Q: A tryptophan on a helix stands out in this site on a CopG domain DNA-binding protein from the Asgard group.

The target is: MYTIEMKTVTARLSKDMIKKLELLAEEEHIDRSELIRRVLDIGIQQFLLERALKAYRERRVSLWRAASMAEVPLRVMMSAAAEASIPIYYDEEDLESDLAFVKGQSSQ

The starting nanobody is: QLQLVESGGGLVQAGGSMRLSCAASGSIRYSMMGWHRQAPGKQRELVAAIFDGTTVYDDSVKGRFTISRDNTKNTVYLQMNSLKVEDTAVYYCARYSDSPYGKIYWGQGTQVTVSS

Predicted structure:
Amino acid sequence: MYTIEMKTVTARLSKDMIKKLELLAEEEHIDRSELIRRVLDIGIQQFLLERALKAYRERRVSLWRAASMAEVPLRVMMSAAAEASIPIYYDEEDLESDLAFVKGQSSQ
Amino acid sequence: QLQLVESGGGLVQAGGSMRLSCAASGSIRYSMMGWHRQAPGKQRELVAAIFDGTTVYDDSVKGRFTISRDNTKNTVYLQMNSLKVEDTAVYYCARYSDSPYGKIYWGQGTQVTVSS
């Protein structure tokens, strides 16, 4: 396990958002910093998923590449696409391209 | 963990047919699966791959080999027709990772020998 380097980032938040963060931290019995990290982790994952779904809907990436963009297993990406009413599309060119990538990554 | 067990290999005369099977110990429904082969003194090469209903083949086997799967049995097949001596190799089943950074899971392989 490598050492995790922590750095400070600041942002201005609305009074309403600050009140919500403080109430949630109190209810969860965790400090404010831990709550913020947890909320940001959830938000970042959702942001990545939405960006991947858009790229997939627009046919810019294969289903497998969309899963990589979203940092989720392929099964999860397929469920997300189905929930977004995006038809599953995966042609021969997609499969060839994804296989070439996997071979390049899995040699070692 | 996940195991892949190939079967169906053996000795066959040129022009003959053979069907290989690969039984997986877990679900393959959402997996990219394939067959590779390795002839003596050569590198392991892709023969065919399948994901969902989409298939690809190496040019040397296109029209002669057919990859398919049965998700209810967690089994992948390779139907090999019009076999040639050049098809002689150890054939390996492969399950590709769900992630682009994962590893390929290989079976132990099954020998296919095509005699003239």
């Amino acid at each position: 396990m490598y050492t995790i380097e922590m750095k400070t980032v600041t942002a201005r938040l609305s009074k309403d958002m600050i009140k919500k963060l403080e109430l949630l931290a109190e209810e969860e019995h965790i400090d404010r910093s831990e709550l913020i990290r947890r909320v940001l982790d959830i938000g970042i994952q959702q942001f990545l998923l939405e960006r991947a779904l858009k790229a997939y809907r627009e046919r810019r990436v294969s289903l497998w590449r969309a899963a990589s963009m979203a940092e989720v297993p392929l099964r999860v990406m397929m469920s997300a696409a189905a929930e977004a009413s995006i038809p599953i599309y995966y042609d021969e060119e997609d499969l060839e391209s994804d296989l070439a990538f996997v071979k390049g990554q899995s040699s070692q | 963990q996940l195991q892949l067990v190939e079967s169906g290999g053996g000795l066959v005369q040129a022009g003959g047919s053979m069907r290989l099977s690969c039984a997986a110990s877990g679900s393959i429904r959402y997996s990219m699966m394939g067959w590779h082969r390795q002839a003596p003194g050569k590198q392991r090469e892709l023969v065919a791959a399948i994901f969902d209903g989409t298939t690809v083949y190496d040019d040397s086997v296109k029209g002669r080999f057919t990859i398919s799967r049965d998700n209810t049995k967690n089994t992948v097949y390779l139907q090999m027709n019009s076999l040639k001596v050049e098809d002689t190799a150890v054939y390996y089943c492969a399950r590709y990772s769900d992630s682009p950074y994962g590893k390929i899971y290989w079976g132990q392989g099954t020998q296919v020998t095509v005699s003239s």

How do they meet?

A: The structures and binding effects here all come from computation, not measurement. Numbering each chain sequentially, that tryptophan is target Trp64, and it touches binder Met32 and Pro100 in the CDR1 and CDR3 loops. CDR2 lies along target Tyr90 and the helix carrying Leu95 and Leu99.

Q: Does the binder change p.Tyr96Lys, in CDR3, do anything to binding at all?

A: Not really; it is predicted to be neutral, so the parent sequence, the best design so far, stays. Lysine keeps tyrosine's contact with target Val102 and trades Leu99 for Trp64, while binder Asp98 gains a salt bridge to target Arg75. These shifts may cancel.

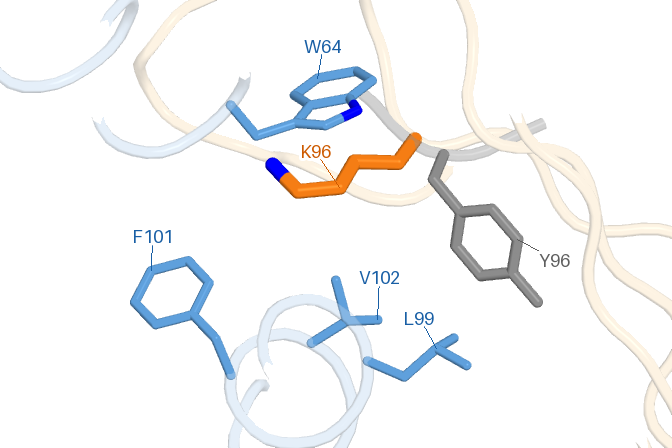
The p.Tyr96Lys change, old side chain gray and new orange, with target Trp64, Leu99 and Val102 in blue. The close-ups each come from a single predicted structure, whose polar contacts are dashed; some don't hold up in repeat predictions, and the text doesn't count them.

Q: Does the CDR3 mutant p.Gly102Tyr retain, exceed or fall short of the parent sequence's binding?

A: It exceeds it in the prediction and becomes the parent sequence. Glycine only grazes target Ser106, whereas tyrosine rests against Trp64, Phe101 and Gln105 and hydrogen-bonds to Ser68. Its ring probably covers aromatic surface that glycine cannot reach.

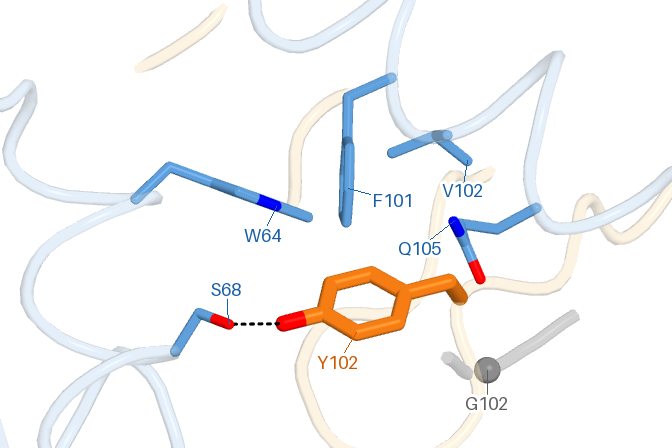
The p.Gly102Tyr change with target Trp64, Ser68 and Phe101.

Q: Say we put p.Met32Ile/p.Thr54Val into CDR1 and CDR2. Gain, loss or no real change?

A: A predicted gain, and both carry forward. Isoleucine keeps methionine's target partners: Trp64, Leu95, Asp98 and Leu99. Valine stays against target Asp91, Glu92 and Leu95, replacing a hydrogen bond to Tyr90's backbone with packing. The nonpolar fit may improve, but neither change can be credited alone.

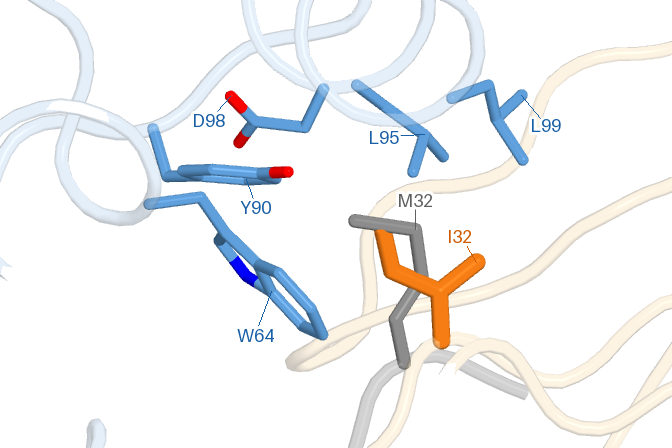
The p.Met32Ile change with target Trp64, Leu95 and Leu99.

Q: Does p.Ile32Tyr affect binding?

A: Yes, it greatly weakens predicted binding. Tyrosine keeps isoleucine's partners, reaches target Leu74 and hydrogen-bonds to target Tyr90 and Asp98. However, binder Ala49 loses target Leu99, and binder Phe51 loses target Trp64, suggesting that the bulky ring disturbs its neighbours' fit.

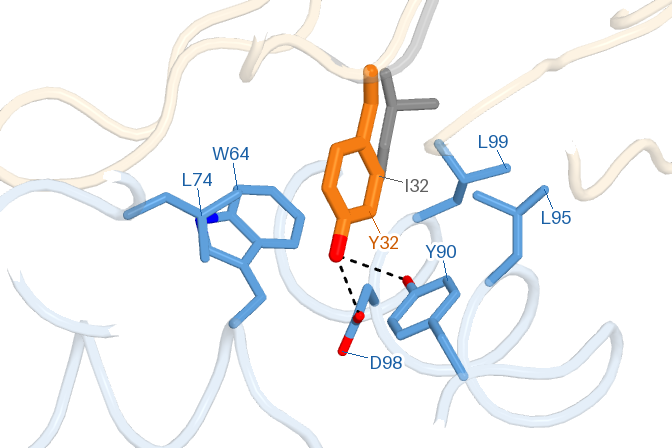
The p.Ile32Tyr change with target Trp64, Tyr90 and Asp98.

Q: How does p.Tyr96Met compare with the parent sequence?

A: Its computed binding falls short. Methionine touches target Leu99 and Val102 just as tyrosine does, though binder Ile32 loses target Asp98 and binder Tyr102 loses target Gln105. The contacts don't clearly explain why lysine is tolerated here and methionine isn't.

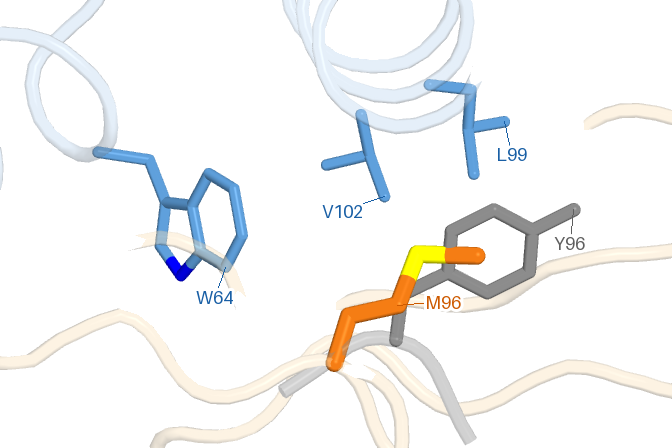
The p.Tyr96Met change with target Trp64, Leu99 and Val102.

Q: Suppose CDR3 takes p.Ser99Tyr. Gain, loss or neither?

A: A modelled gain, making this the parent sequence. Serine merely brushes the target loop of Glu71, Val72 and Pro73. Tyrosine lies against it and hydrogen-bonds to Glu71's backbone, so the longer reach likely helps.

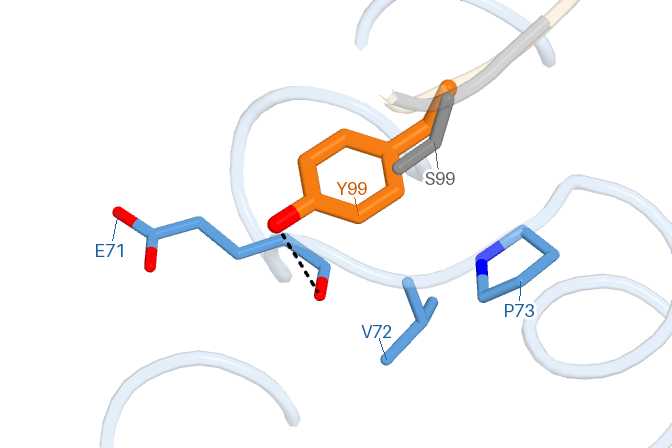
The p.Ser99Tyr change with target Glu71, Val72 and Pro73.

Q: Does p.Tyr102Thr make any difference?

A: Yes, it is expected to weaken binding. Threonine still meets target Phe101, Val102 and Gln105, but loses Trp64 and the hydrogen bond to Ser68. It seems too short to span both helices.

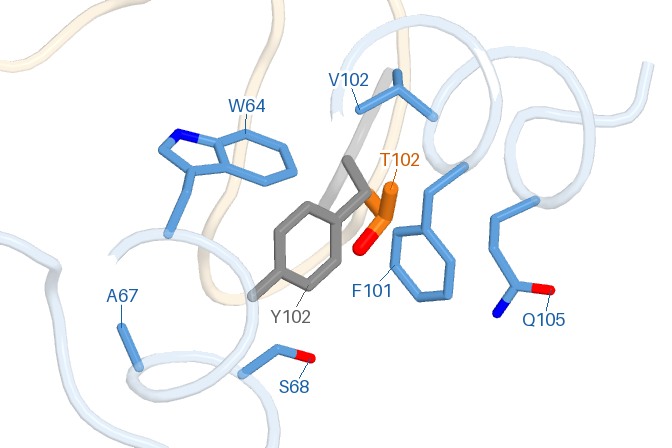
The p.Tyr102Thr change with target Trp64, Ser68 and Phe101.

Q: Where does p.Tyr30Lys/p.Ile32Arg, in CDR1, stand against the parent sequence?

A: Far short in predicted binding. Tyrosine sits against target Leu74, Arg75 and Met78, while lysine hardly engages. Arginine gains a salt bridge to target Asp98 but loses Leu99. Placing charges on largely nonpolar surface may cost more than the bridge returns.

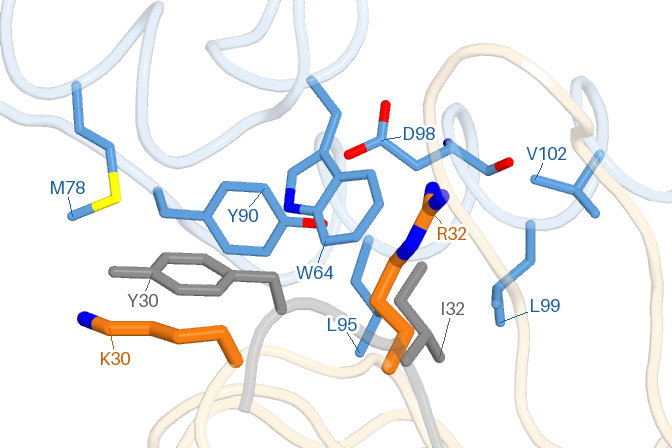
The p.Tyr30Lys/p.Ile32Arg changes with target Trp64, Met78 and Asp98.

Q: Say we put p.Phe51Leu/p.Tyr102Ser into CDR2 and CDR3. Gain, loss or no real change?

A: A predicted loss. Leucine gives up target Leu74, and serine keeps only Gln105 of tyrosine's partners. Binder Asp98 leaves target Leu74 for polar bonds with Arg65 and Ser68, apparently too little to replace the rings.

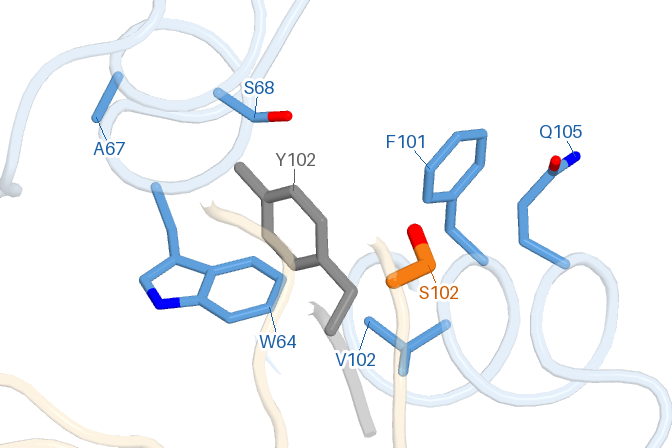
The p.Tyr102Ser change with target Trp64, Phe101 and Gln105.

Q: Does p.Ile50Leu, in CDR2, do anything?

A: Not really; modelled binding is about level, and the parent sequence stays. Either side chain only skims target Leu95, so its branching probably matters little.

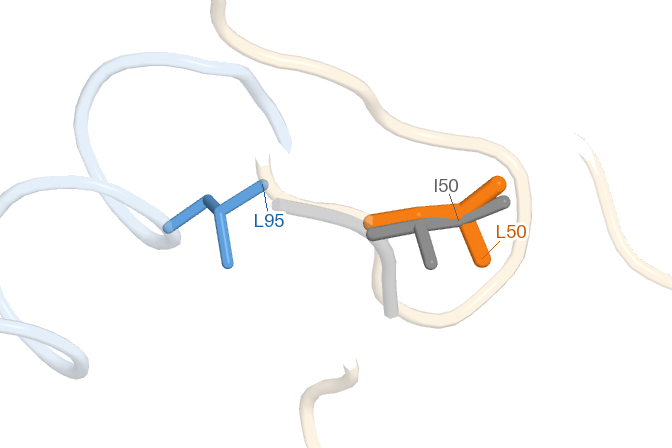
The p.Ile50Leu change with target Leu95.

Q: Does p.Asp52Pro, in the same loop, match, exceed or trail the parent sequence?

A: It trails in computed binding. Aspartate's faint contact with target Tyr90 disappears. Binder Phe51 swaps target Trp64 for Leu63, and binder Tyr30 and Ile32 lose some packing. Proline's rigid backbone may reshape the loop.

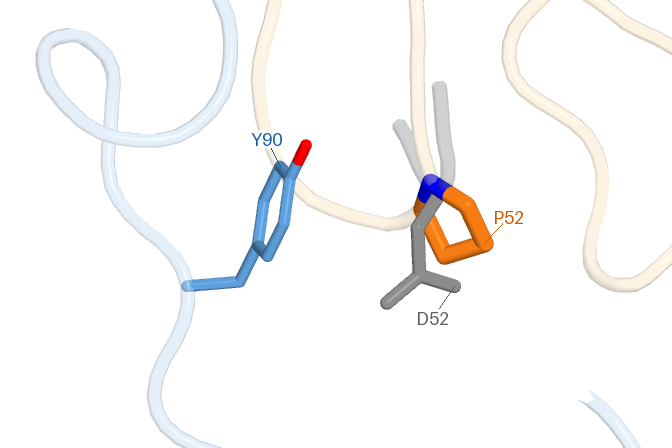
The p.Asp52Pro change with target Tyr90.

Q: Suppose we make p.Tyr99Ser/p.Tyr102Gly. Gain, loss or neither?

A: A large predicted loss. Restoring these starting residues removes the tyrosines' packing and their hydrogen bonds to target Glu71 and Ser68. Binder Pro100 picks up target Trp64, Ser68 and Phe101, but seems a poor substitute.

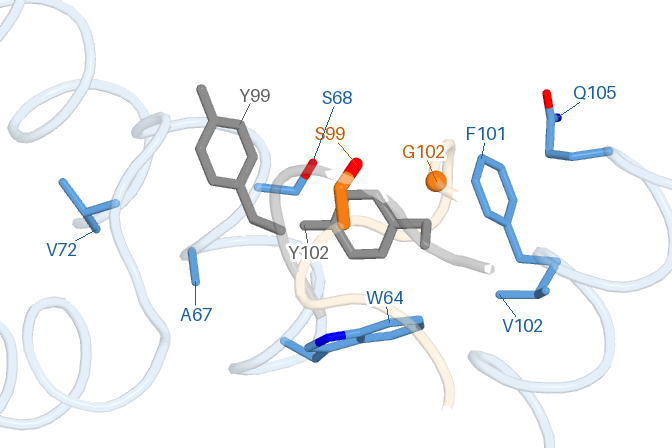
The p.Tyr99Ser/p.Tyr102Gly changes with target Trp64, Val72 and Phe101.

Q: Does p.Tyr102Ala/p.Ile104Ser, in CDR3, alter binding?

A: Yes, it sharply weakens it in the model. Neither new residue holds a target contact, and binder Ile32 and Phe51 lose packing. Since binder Ile104 has only a glancing role, the missing ring is the likelier cause, though this mutant cannot separate them.

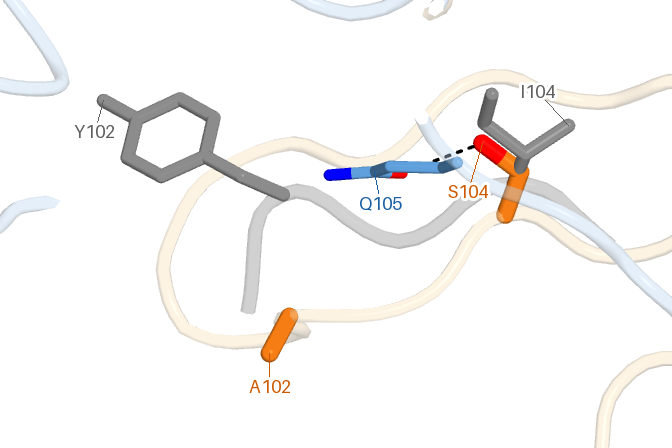
The p.Tyr102Ala/p.Ile104Ser changes with target Gln105, the old binder overlaid on the new pose.

Q: How does p.Ile32Tyr/p.Val54Tyr measure up to the parent sequence?

A: Its expected binding falls far short. Binder Tyr32 hydrogen-bonds to target Tyr90 but loses Asp98 and Leu99. Binder Tyr54 bonds to target Ile88's backbone, leaving Asp91, Glu92 and Leu95. The rings may be too large to sit snugly along this helix.

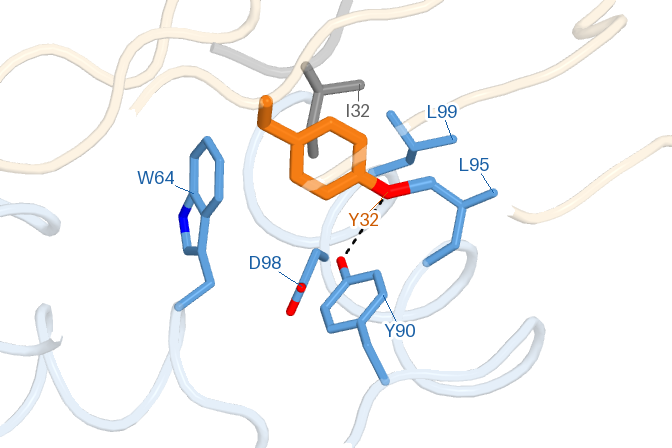
The p.Ile32Tyr change with target Trp64, Tyr90 and Leu95.

Q: Say CDR2 takes p.Val56Met. Gain, loss or no real change?

A: No real change is predicted, so valine stays. Methionine keeps target Glu92, Leu95 and Glu96 and adds Leu99, perhaps paying for that contact by immobilizing a flexible side chain.

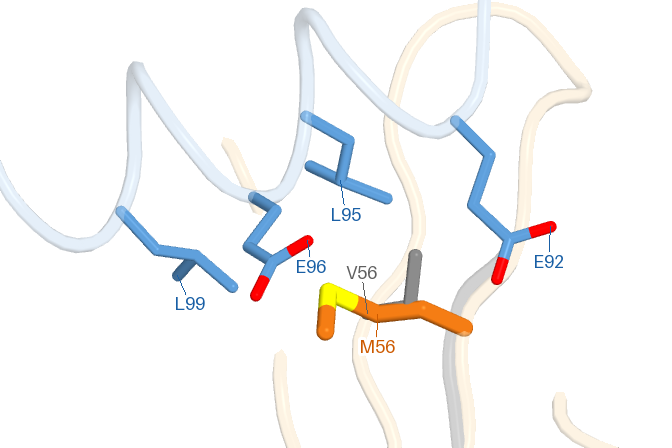
The p.Val56Met change with target Glu92, Leu95, Glu96 and Leu99.

Q: Does p.Phe51Leu do anything on its own?

A: Yes, it weakens predicted binding. Phenylalanine touches target Trp64, Leu74 and Tyr90, while leucine here keeps only Tyr90. A broad ring seems better at linking these hydrophobic side chains.

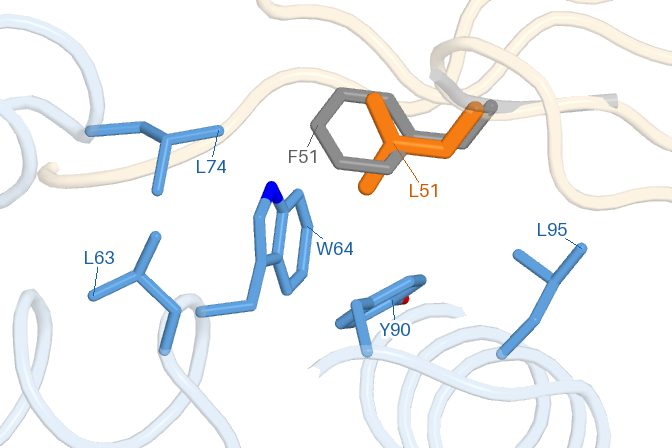
The p.Phe51Leu change with target Trp64, Leu74 and Tyr90.

Q: Does p.Phe51Gly/p.Tyr96Asp retain, exceed or fall short of the parent sequence's binding?

A: It is predicted to fall far short. Its placement is too uncertain to read contacts from. Stripping away the rings that meet target Trp64, Leu74, Tyr90, Leu99 and Val102 is a plausible cause.

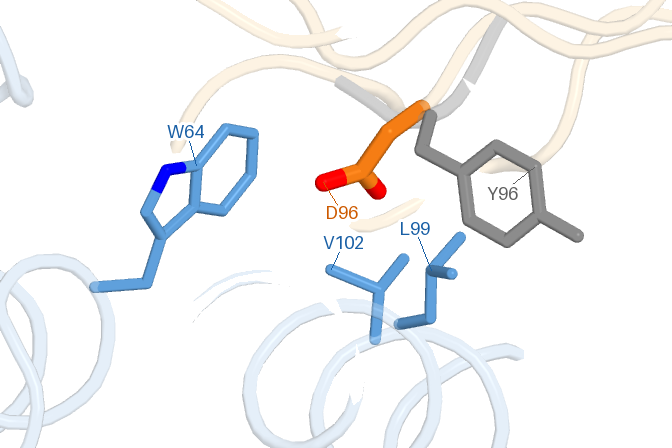
The p.Tyr96Asp change with target Trp64, Leu99 and Val102, the mutant overlaid on the earlier design's pose.

Q: Which design comes out best?

A: The one carrying p.Met32Ile/p.Thr54Val/p.Ser99Tyr/p.Gly102Tyr. It is predicted to bind far better than the start, with moderate confidence in its interface.

Its sequence is: QLQLVESGGGLVQAGGSMRLSCAASGSIRYSIMGWHRQAPGKQRELVAAIFDGVTVYDDSVKGRFTISRDNTKNTVYLQMNSLKVEDTAVYYCARYSDYPYYKIYWGQGTQVTVSS

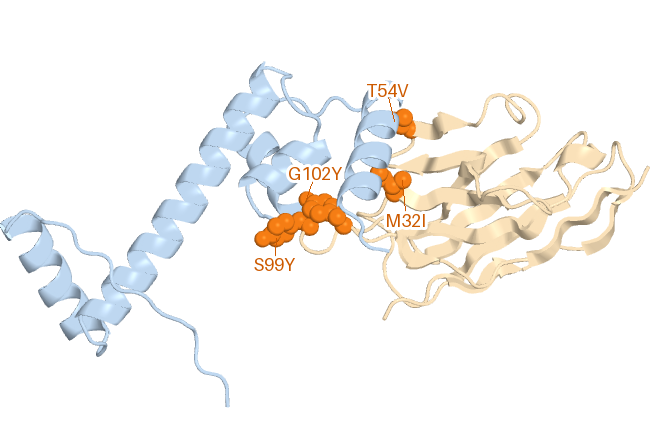
The final complex, target pale blue and binder pale orange, with side chains that differ from the start as orange spheres.

Q: What does this target want from a binder?

A: The predictions favor aromatic reach around a compact nonpolar centre. Binder Tyr102 spans target Trp64 and Phe101, binder Tyr99 covers the target's Glu71 loop, and binder Phe51 links target Trp64, Leu74 and Tyr90. Modest, branched side chains suit binder positions 32 and 54, beside target Leu95. Binder Tyr30 and Tyr96 add packing, though the evidence for needing those rings is less clear, and positions 50 and 56 tolerate the nonpolar swaps tried.

They disfavor shrinking the rings at binder positions 51 or 102, tyrosine at 32, proline at 52, and paired positive charges at 30 and 32. An added hydrogen bond or salt bridge is no guarantee of better predicted binding when the surrounding packing suffers.